# Nanobody swaps against a viral ACBP domain protein

The target is an ACBP domain protein from unclassified viruses.

Target sequence: MSSHTDLEIQTTFQRWVDYVKSVIHVKNDDYVIERDVLLDIYANYKQATEGDAPTKAPPVWDPKGRIKHNAWANLRGKSTRQAMLDYIYVVSEAYADGTKALAT

Starting nanobody, numbered sequentially along the chain: QVKLQESGGGLVQPGGSLRLSCASSVPISSLNAMGWYRQAPGKQRELVAGIVIKGSTLYADSVKGRFTISRDDAKNTVFLQMNSLTTEDTAVYYCNALRRAGRRVYQYWGQGTQVTVSS

In silico complex, binder last:
Amino acid sequence: MSSHTDLEIQTTFQRWVDYVKSVIHVKNDDYVIERDVLLDIYANYKQATEGDAPTKAPPVWDPKGRIKHNAWANLRGKSTRQAMLDYIYVVSEAYADGTKALAT
Amino acid sequence: QVKLQESGGGLVQPGGSLRLSCASSVPISSLNAMGWYRQAPGKQRELVAGIVIKGSTLYADSVKGRFTISRDDAKNTVFLQMNSLTTEDTAVYYCNALRRAGRRVYQYWGQGTQVTVSS
Repeated sequence: MSSHTDLEIQTTFQRWVDYVKSVIHVKNDDYVIERDVLLDIYANYKQATEGDAPTKAPPVWDPKGRIKHNAWANLRGKSTRQAMLDYIYVVSEAYADGTKALAT
Repeated sequence: QVKLQESGGGLVQPGGSLRLSCASSVPISSLNAMGWYRQAPGKQRELVAGIVIKGSTLYADSVKGRFTISRDDAKNTVFLQMNSLTTEDTAVYYCNALRRAGRRVYQYWGQGTQVTVSS
């Protein structure tokens, strides 16, 4: 994005985050994003908003928590800006209905 | 099932150029997006460039102005032209595709191609 600045990237990221939050509970059983795509979205969101994953993983009796933690932890060292870019790329296609909503 | 095959990697001098290709087993017009990621030794995989089939291109800041993503629908191929390479560009480059079928979204990866920038 040769025409984007840090502010434009951050603004685009936040608008997509807000859009996803506004529609996340609208999904039904027939609208399924593949798990590896969802984990990419989650992990880049966490890396962009919270930085590197904490070293203490969730307990072994929480397998969903460990899968999400591991996906996030795999991004250790990824910069905030890079995590925002990676998030925007995947989310804009996974939640493509938001492309028109964010065109303003 | 979408199959992606990268080619064009290799050894190149600093300041040199390479052109990566990613051939798709399906028409690229049937995909929602294609892109290039890279993973350097000891680092996480990161998006380098993306092309939304019905939209625009996206570049990581570290490569903009030097790299260009493009597509050739007749060849079912997406390209990454890499100019002004530095040792920091040394990585395995992976082709990625996103496909939406109805409400389902799928992600596909190639096997990767090595790019080494070294004197």

All structures and binding effects here are computed estimates that only experiments could confirm.

## R100N

The binder's Arg100, in CDR3, has no assignable contacts because the starting design lacks a reliable pose. Is binding predicted to be tighter or looser after R100N?

Result: Looser. The mutant's placement is also uncertain, so no contact explains the loss. The starting design remains the baseline.

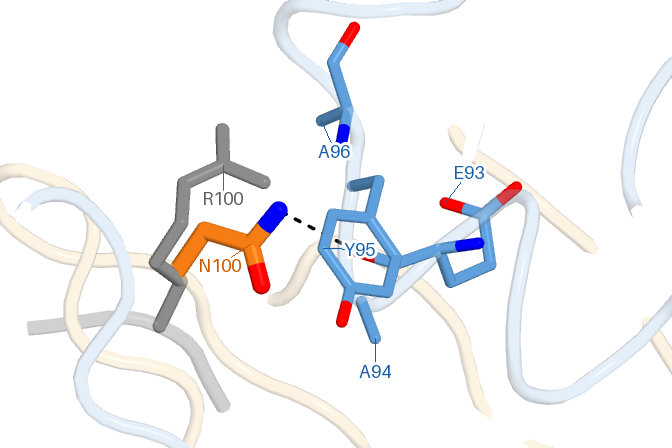
R100N near the target's Glu93, Ala94, Tyr95 and Ala96, with the old side chain gray, the new one orange and target residues blue. These views use one predicted model apiece and draw its polar contacts as dashes; the description keeps to bonds found in a majority of the models.

## R104I

The partners of the binder's Arg104, also in CDR3, are likewise unknown. Is the R104I mutant a stronger or weaker predicted binder than the baseline?

Result: Weaker. Again no dependable pose emerges. Losing a positive charge may hurt against this acidic site, but that is conjecture. The swap is dropped.

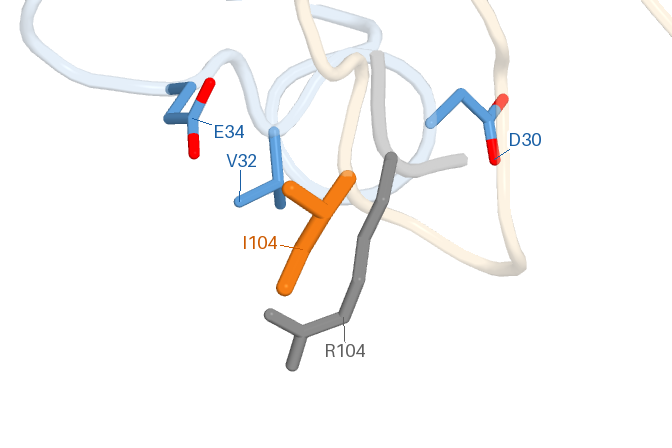
R104I near the target's Asp30, Val32 and Glu34.

## Y106T

The binder's Tyr106 is a bulky CDR3 aromatic, with no contacts established. Where does Y106T stand against the baseline in predicted binding?

Result: Ahead. The complex now has a credible pose, with Thr106 resting against the target's Glu34. Threonine is smaller and favors an extended backbone, which may help CDR3 lie along this target loop. This mutant becomes the baseline.

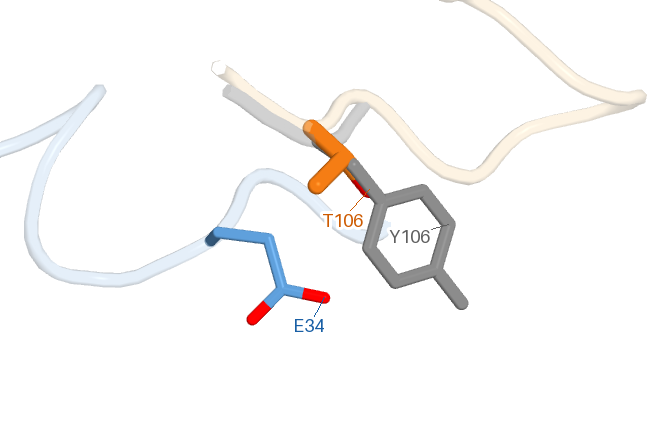
Y106T beside the target's Glu34.

## N32H/A33Y/N96G/R104H

In the binder's CDR1, Asn32 touches the target's Glu93, and Ala33 touches its Tyr89 and Glu93. In CDR3, Asn96 hydrogen-bonds to the target's Tyr89 and Arg104 forms a salt bridge with its Glu34. Do these swaps tighten or loosen modelled binding?

Result: They loosen it greatly, and the pose becomes unreliable. Tyrosine may crowd the helix that alanine fits against, while glycine and histidine may forfeit polar contacts. No swap can be blamed alone, and none is kept.

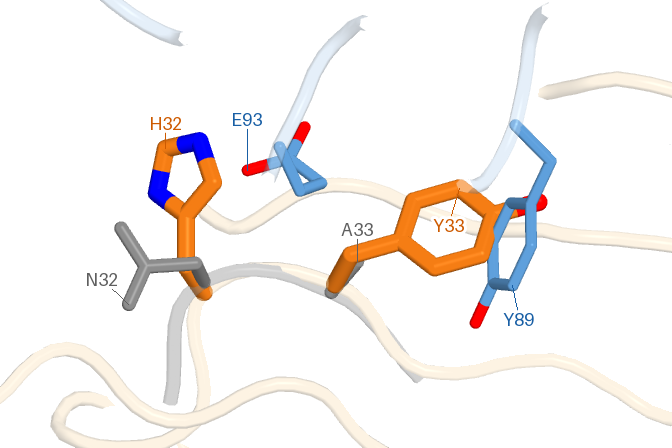
N32H/A33Y near the target's Tyr89 and Glu93, with the mutant laid onto the earlier design's pose.

## Y59W/N96H/R100V/Q107T

The binder's Tyr59, in CDR2, grazes the target's Leu85. In CDR3, Asn96 bonds to the target's Tyr89, Arg100 leans on its Tyr31, and Gln107 hydrogen-bonds to its Asp36 and Asp40 while touching Val37. Is this mutant expected to bind more strongly or more weakly?

Result: Much more weakly, with no trustworthy pose. Threonine may be too short to reach the aspartates as glutamine does, though the other swaps could matter as much. The baseline stays.

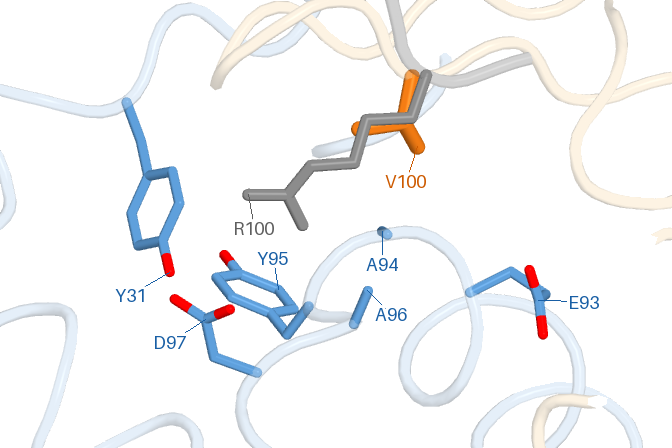
R100V near the target's Tyr31 and Glu93 through Asp97.

## R103G

The binder's Arg103, in CDR3, lies against the target's Asp29 and Asp30 and hydrogen-bonds to the Asp29 backbone. Its own backbone pairs with that of the target's Val32. Where do the predictions place R103G?

Result: Far ahead of the baseline. Gly103 gives up the aspartate contacts but keeps the backbone bond, and the binder's Val105 gains packing on the target's Tyr31. Glycine probably lets CDR3 bend and settle in a way that outweighs arginine's contacts. The swap is carried forward.

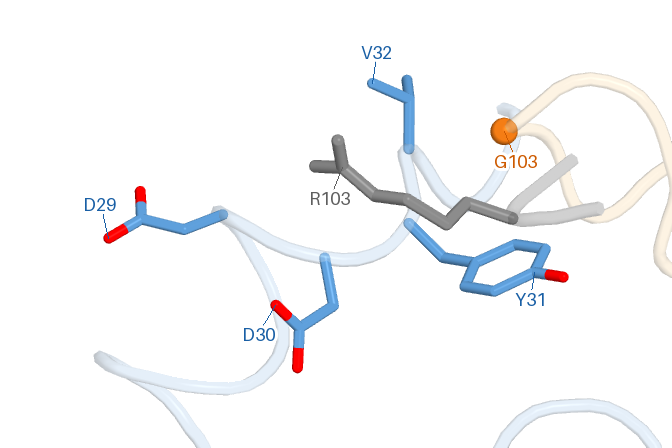
R103G beside the target's Asp29, Asp30, Tyr31 and Val32.

## R100S/G103A/R104P/V105I

In CDR3, Arg100 contacts the target's Tyr31 and Ala96 and bonds to its Ala94 backbone. Gly103 pairs with the target's Val32, and Arg104 bridges to its Glu34. Val105 makes backbone bonds to the target's Val32 and Glu34 and packs against its Tyr31, Ile33 and Ala94. Is computed binding tighter or looser with these swaps?

Result: Far looser. Ser100 only brushes the target's Glu93, Ala103 has no lasting contact, and Pro104 touches the target's Val32 and Glu34 without a salt bridge. Ile105 keeps its backbone bonds but loses the target's Tyr31, and the binder's Leu47 loses its backbone bond to the target's Asp86. Together the swaps probably distort the loop, and all are discarded.

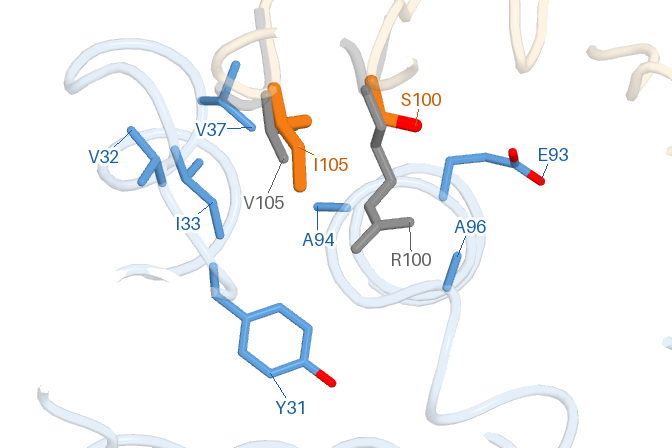
V105I/R100S near the target's Tyr31, Val32, Ile33, Glu93, Ala94 and Ala96.

## R100V

The binder's Arg100 reaches the target's Tyr31, Ala96 and Ala94 backbone. Does R100V alone make a stronger or weaker predicted binder?

Result: Weaker. Val100 retains only the target's Tyr31. The binder's Arg104 gains contact with the target's Val32, but its Leu98 loses the target's Tyr89. Valine apparently lacks the reach and hydrogen-bond donor needed at the end of this helix, so arginine stays.

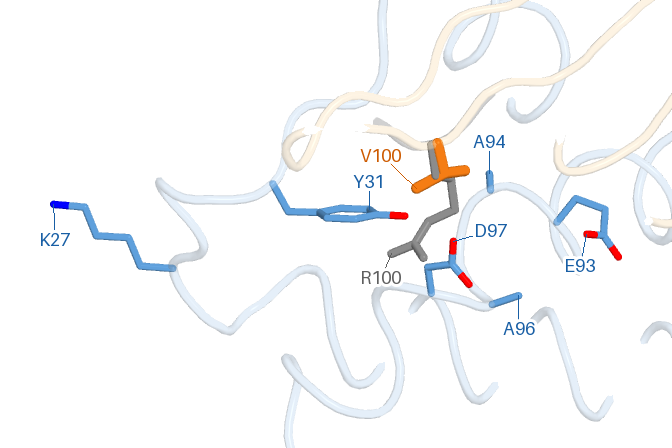
R100V near the target's Tyr31, Ala94 and Ala96.

## G50T/R100S/A101M/G103T

The binder's Gly50, in CDR2, and Ala101, in CDR3, lightly touch the target's Tyr89 and Tyr31, respectively. Arg100 spans the target's Tyr31, Ala94 and Ala96, and Gly103 pairs with its Val32. How does this mutant's modelled binding compare with the baseline's?

Result: Far behind, and it cannot be placed reliably. Branched side chains in place of glycines may crowd or stiffen the interface, and serine lacks arginine's reach. The effects cannot be separated, and the baseline holds.

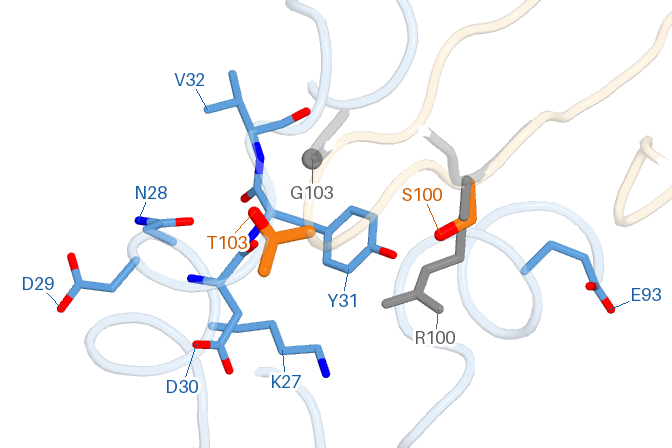
R100S/G103T near the target's Lys27 through Val32 and Glu93, with the mutant laid onto the earlier design's pose.

## G35S/S56G/R100N/A101T

The binder's Gly35, in CDR1, hydrogen-bonds through its backbone to the target's Tyr89, while Ser56, in CDR2, has no regular partner. Arg100 and Ala101 meet the target's Tyr31, with Arg100 also reaching its Ala94 and Ala96. Is binding expected to tighten or loosen?

Result: It loosens sharply, leaving no dependable pose. R100N was already unfavorable alone in the starting design, and Ser35 might crowd the target's Tyr89, but neither is isolated here. Nothing is kept.

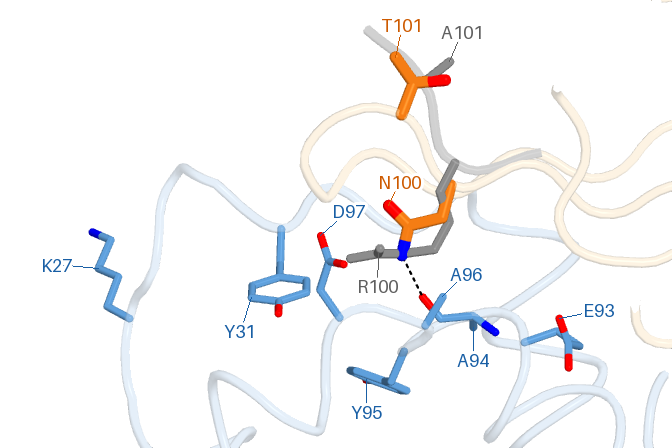
R100N/A101T near the target's Lys27, Tyr31 and Glu93 through Asp97.

## G35F

The binder's Gly35 offers only its backbone to the target's Tyr89. Is G35F a stronger or weaker binder in the predictions?

Result: Much weaker, and the pose is again uncertain. A phenyl ring probably occupies space that the target's Tyr89 needs. Glycine is retained.

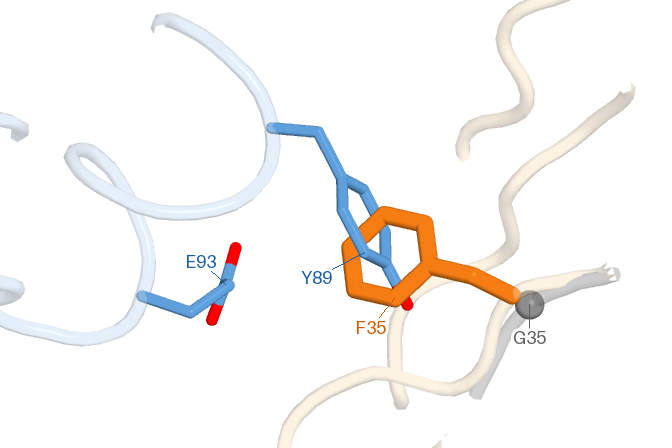
G35F near the target's Tyr89 and Glu93, with the mutant laid onto the earlier design's pose.

## G103Q

The binder's Gly103 touches the target only through its backbone bond to Val32. Where does G103Q fall in computed binding?

Result: Far behind the baseline. Gln103 keeps that bond and adds contact with the target's Asp30, but the binder's Arg100 loses the target's Ala96 and its Val105 loses the target's Tyr31. A side chain here seems to displace the rest of CDR3. The swap is rejected.

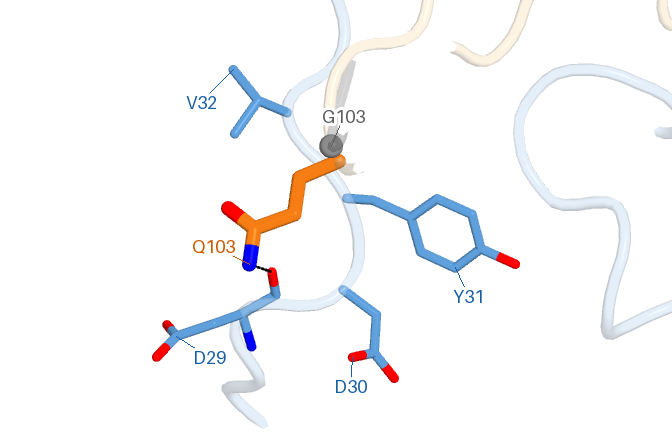
G103Q beside the target's Asp29, Asp30, Tyr31 and Val32.

## V52N/S56V/R100K/V105A

In CDR2, Val52 rests on the target's Glu93 and Ser56 has no steady partner. In CDR3, Arg100 contacts the target's Tyr31, Ala94 and Ala96, while Val105 pairs with its Val32 and Glu34 and touches its Tyr31, Ile33 and Ala94. Is predicted binding tighter or looser after these swaps?

Result: Tighter. Asn52 hydrogen-bonds to the target's Glu93, although the binder's Asn32 loses contact there, and Val56 still has no partner. Lys100 lies on the target's Ala94 and bonds to its Ala96 backbone. Ala105 keeps the backbone pairing and packs only on the target's Ile33. A polar partner may suit glutamate better than valine does, and lysine preserves length and charge, but the credit belongs to the group. This mutant is the new baseline.

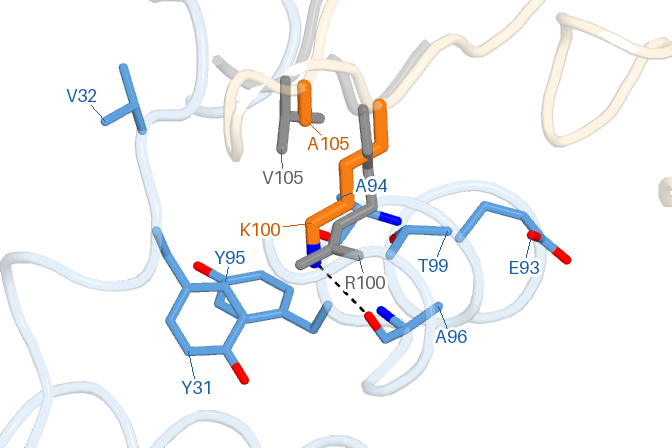
V105A/R100K near the target's Tyr31, Val32, Ala94 and Ala96.

## G103S

In this baseline, the binder's Gly103 still pairs with the target's Val32 backbone. Is G103S modelled as a stronger or weaker binder?

Result: Weaker. Ser103 keeps the pairing, bonds to the target's Asp30 backbone and touches its Asp30 and Tyr31. These added contacts do not explain the loss, which may instead reflect a backbone shape that glycine adopts most easily. Glycine stays.

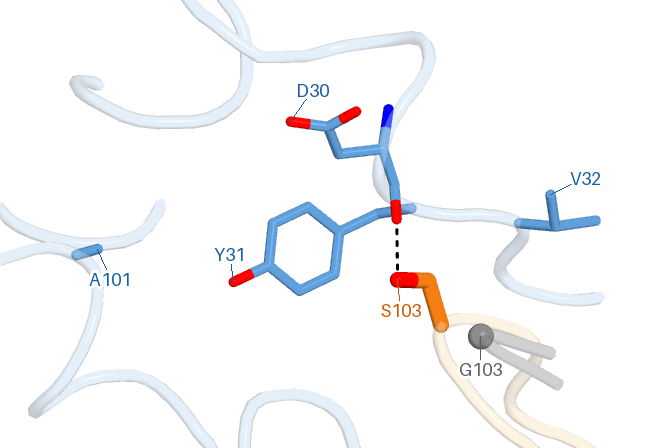
G103S beside the target's Asp30, Tyr31 and Val32.

## Q107R

The binder's Gln107 hydrogen-bonds to the target's Asp36 and Asp40 and sits against its Val37. Where does Q107R stand in predicted binding?

Result: Far behind. Arg107 forms a salt bridge with the target's Asp40 but loses its Asp36 and Val37. Elsewhere, the binder's Glu46 leaves the target's Gln82, Lys100 loses its bond to the target's Ala96, and Leu47 trades a backbone bond to the target's Asp86 for packing. The longer side chain probably shifts the whole binder. The baseline is unchanged.

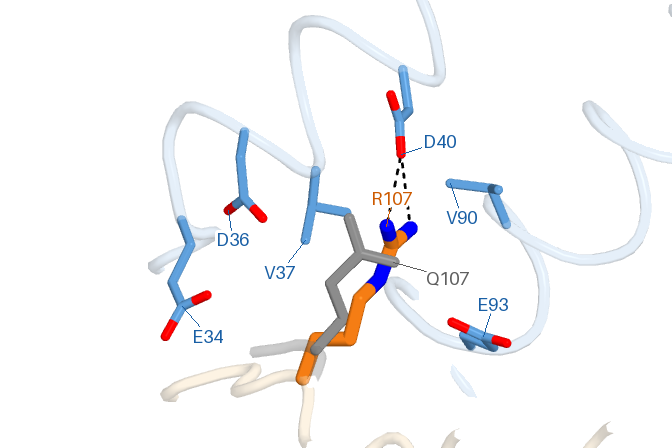
Q107R near the target's Asp36, Val37 and Asp40.

## K100D

The binder's Lys100 touches the target's Ala94 and bonds to its Ala96 backbone. Does K100D tighten or loosen computed binding?

Result: It loosens it. Asp100 hydrogen-bonds to the target's Tyr31 and touches its Tyr31 and Ala94, and the binder's Ala105 also gains contact with that tyrosine. The bond to the target's Ala96 disappears, however. A short, negative side chain likely suits the carbonyl-rich end of a helix poorly. Lysine is kept.

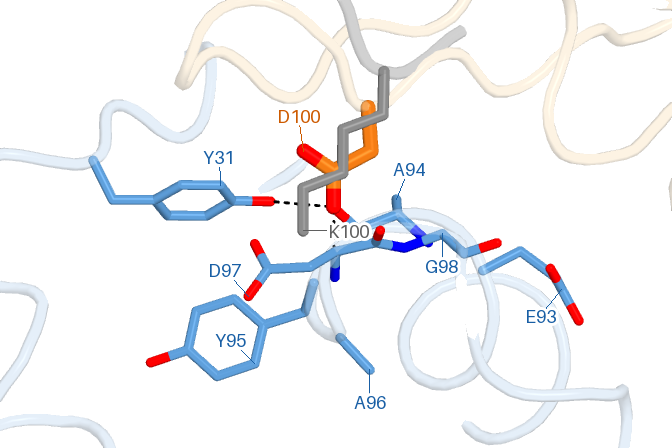
K100D near the target's Tyr31, Ala94 and Ala96.

## What does this target want from a binder?

The best design carries V52N/S56V/R100K/R103G/V105A/Y106T. It has a confident modelled interface and is predicted to bind far better than the starting nanobody.

Final sequence: QVKLQESGGGLVQPGGSLRLSCASSVPISSLNAMGWYRQAPGKQRELVAGINIKGVTLYADSVKGRFTISRDDAKNTVFLQMNSLTTEDTAVYYCNALRKAGGRATQYWGQGTQVTVSS

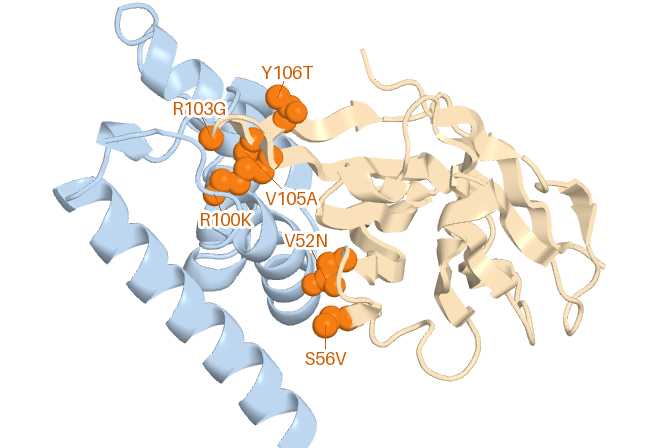
The final complex, with the target pale blue, the binder pale orange and side chains that differ from the start as orange spheres.

The predictions favor a CDR3 that runs along the target's Val32 to Glu34, held by backbone bonds from binder positions 103 and 105. Glycine is preferred at 103, alanine suffices at 105, and threonine beats tyrosine at 106. Glutamine at 107 fits the target's Asp36, Val37 and Asp40, while position 100 favors a long, positive hydrogen-bond donor near the target's Ala94 and Ala96.

On the target's helix, Tyr89 is surrounded by the binder's Ala33, Tyr37, Leu47, Leu58 and Leu98, and Glu93 accepts a hydrogen bond from the binder's Asn52. The framework contributes too: binder residues 44 to 47 meet the target's Leu75, Lys78, Gln82 and Asp86, and the binder's Asp61 forms a salt bridge with the target's Arg81.

The predictions disfavor bulk at binder position 35, any tested side chain at 103, short or acidic residues at 100, and arginine at 107. Even on this acidic surface, preserving the loop's fit appears to matter more than adding a contact or a positive charge.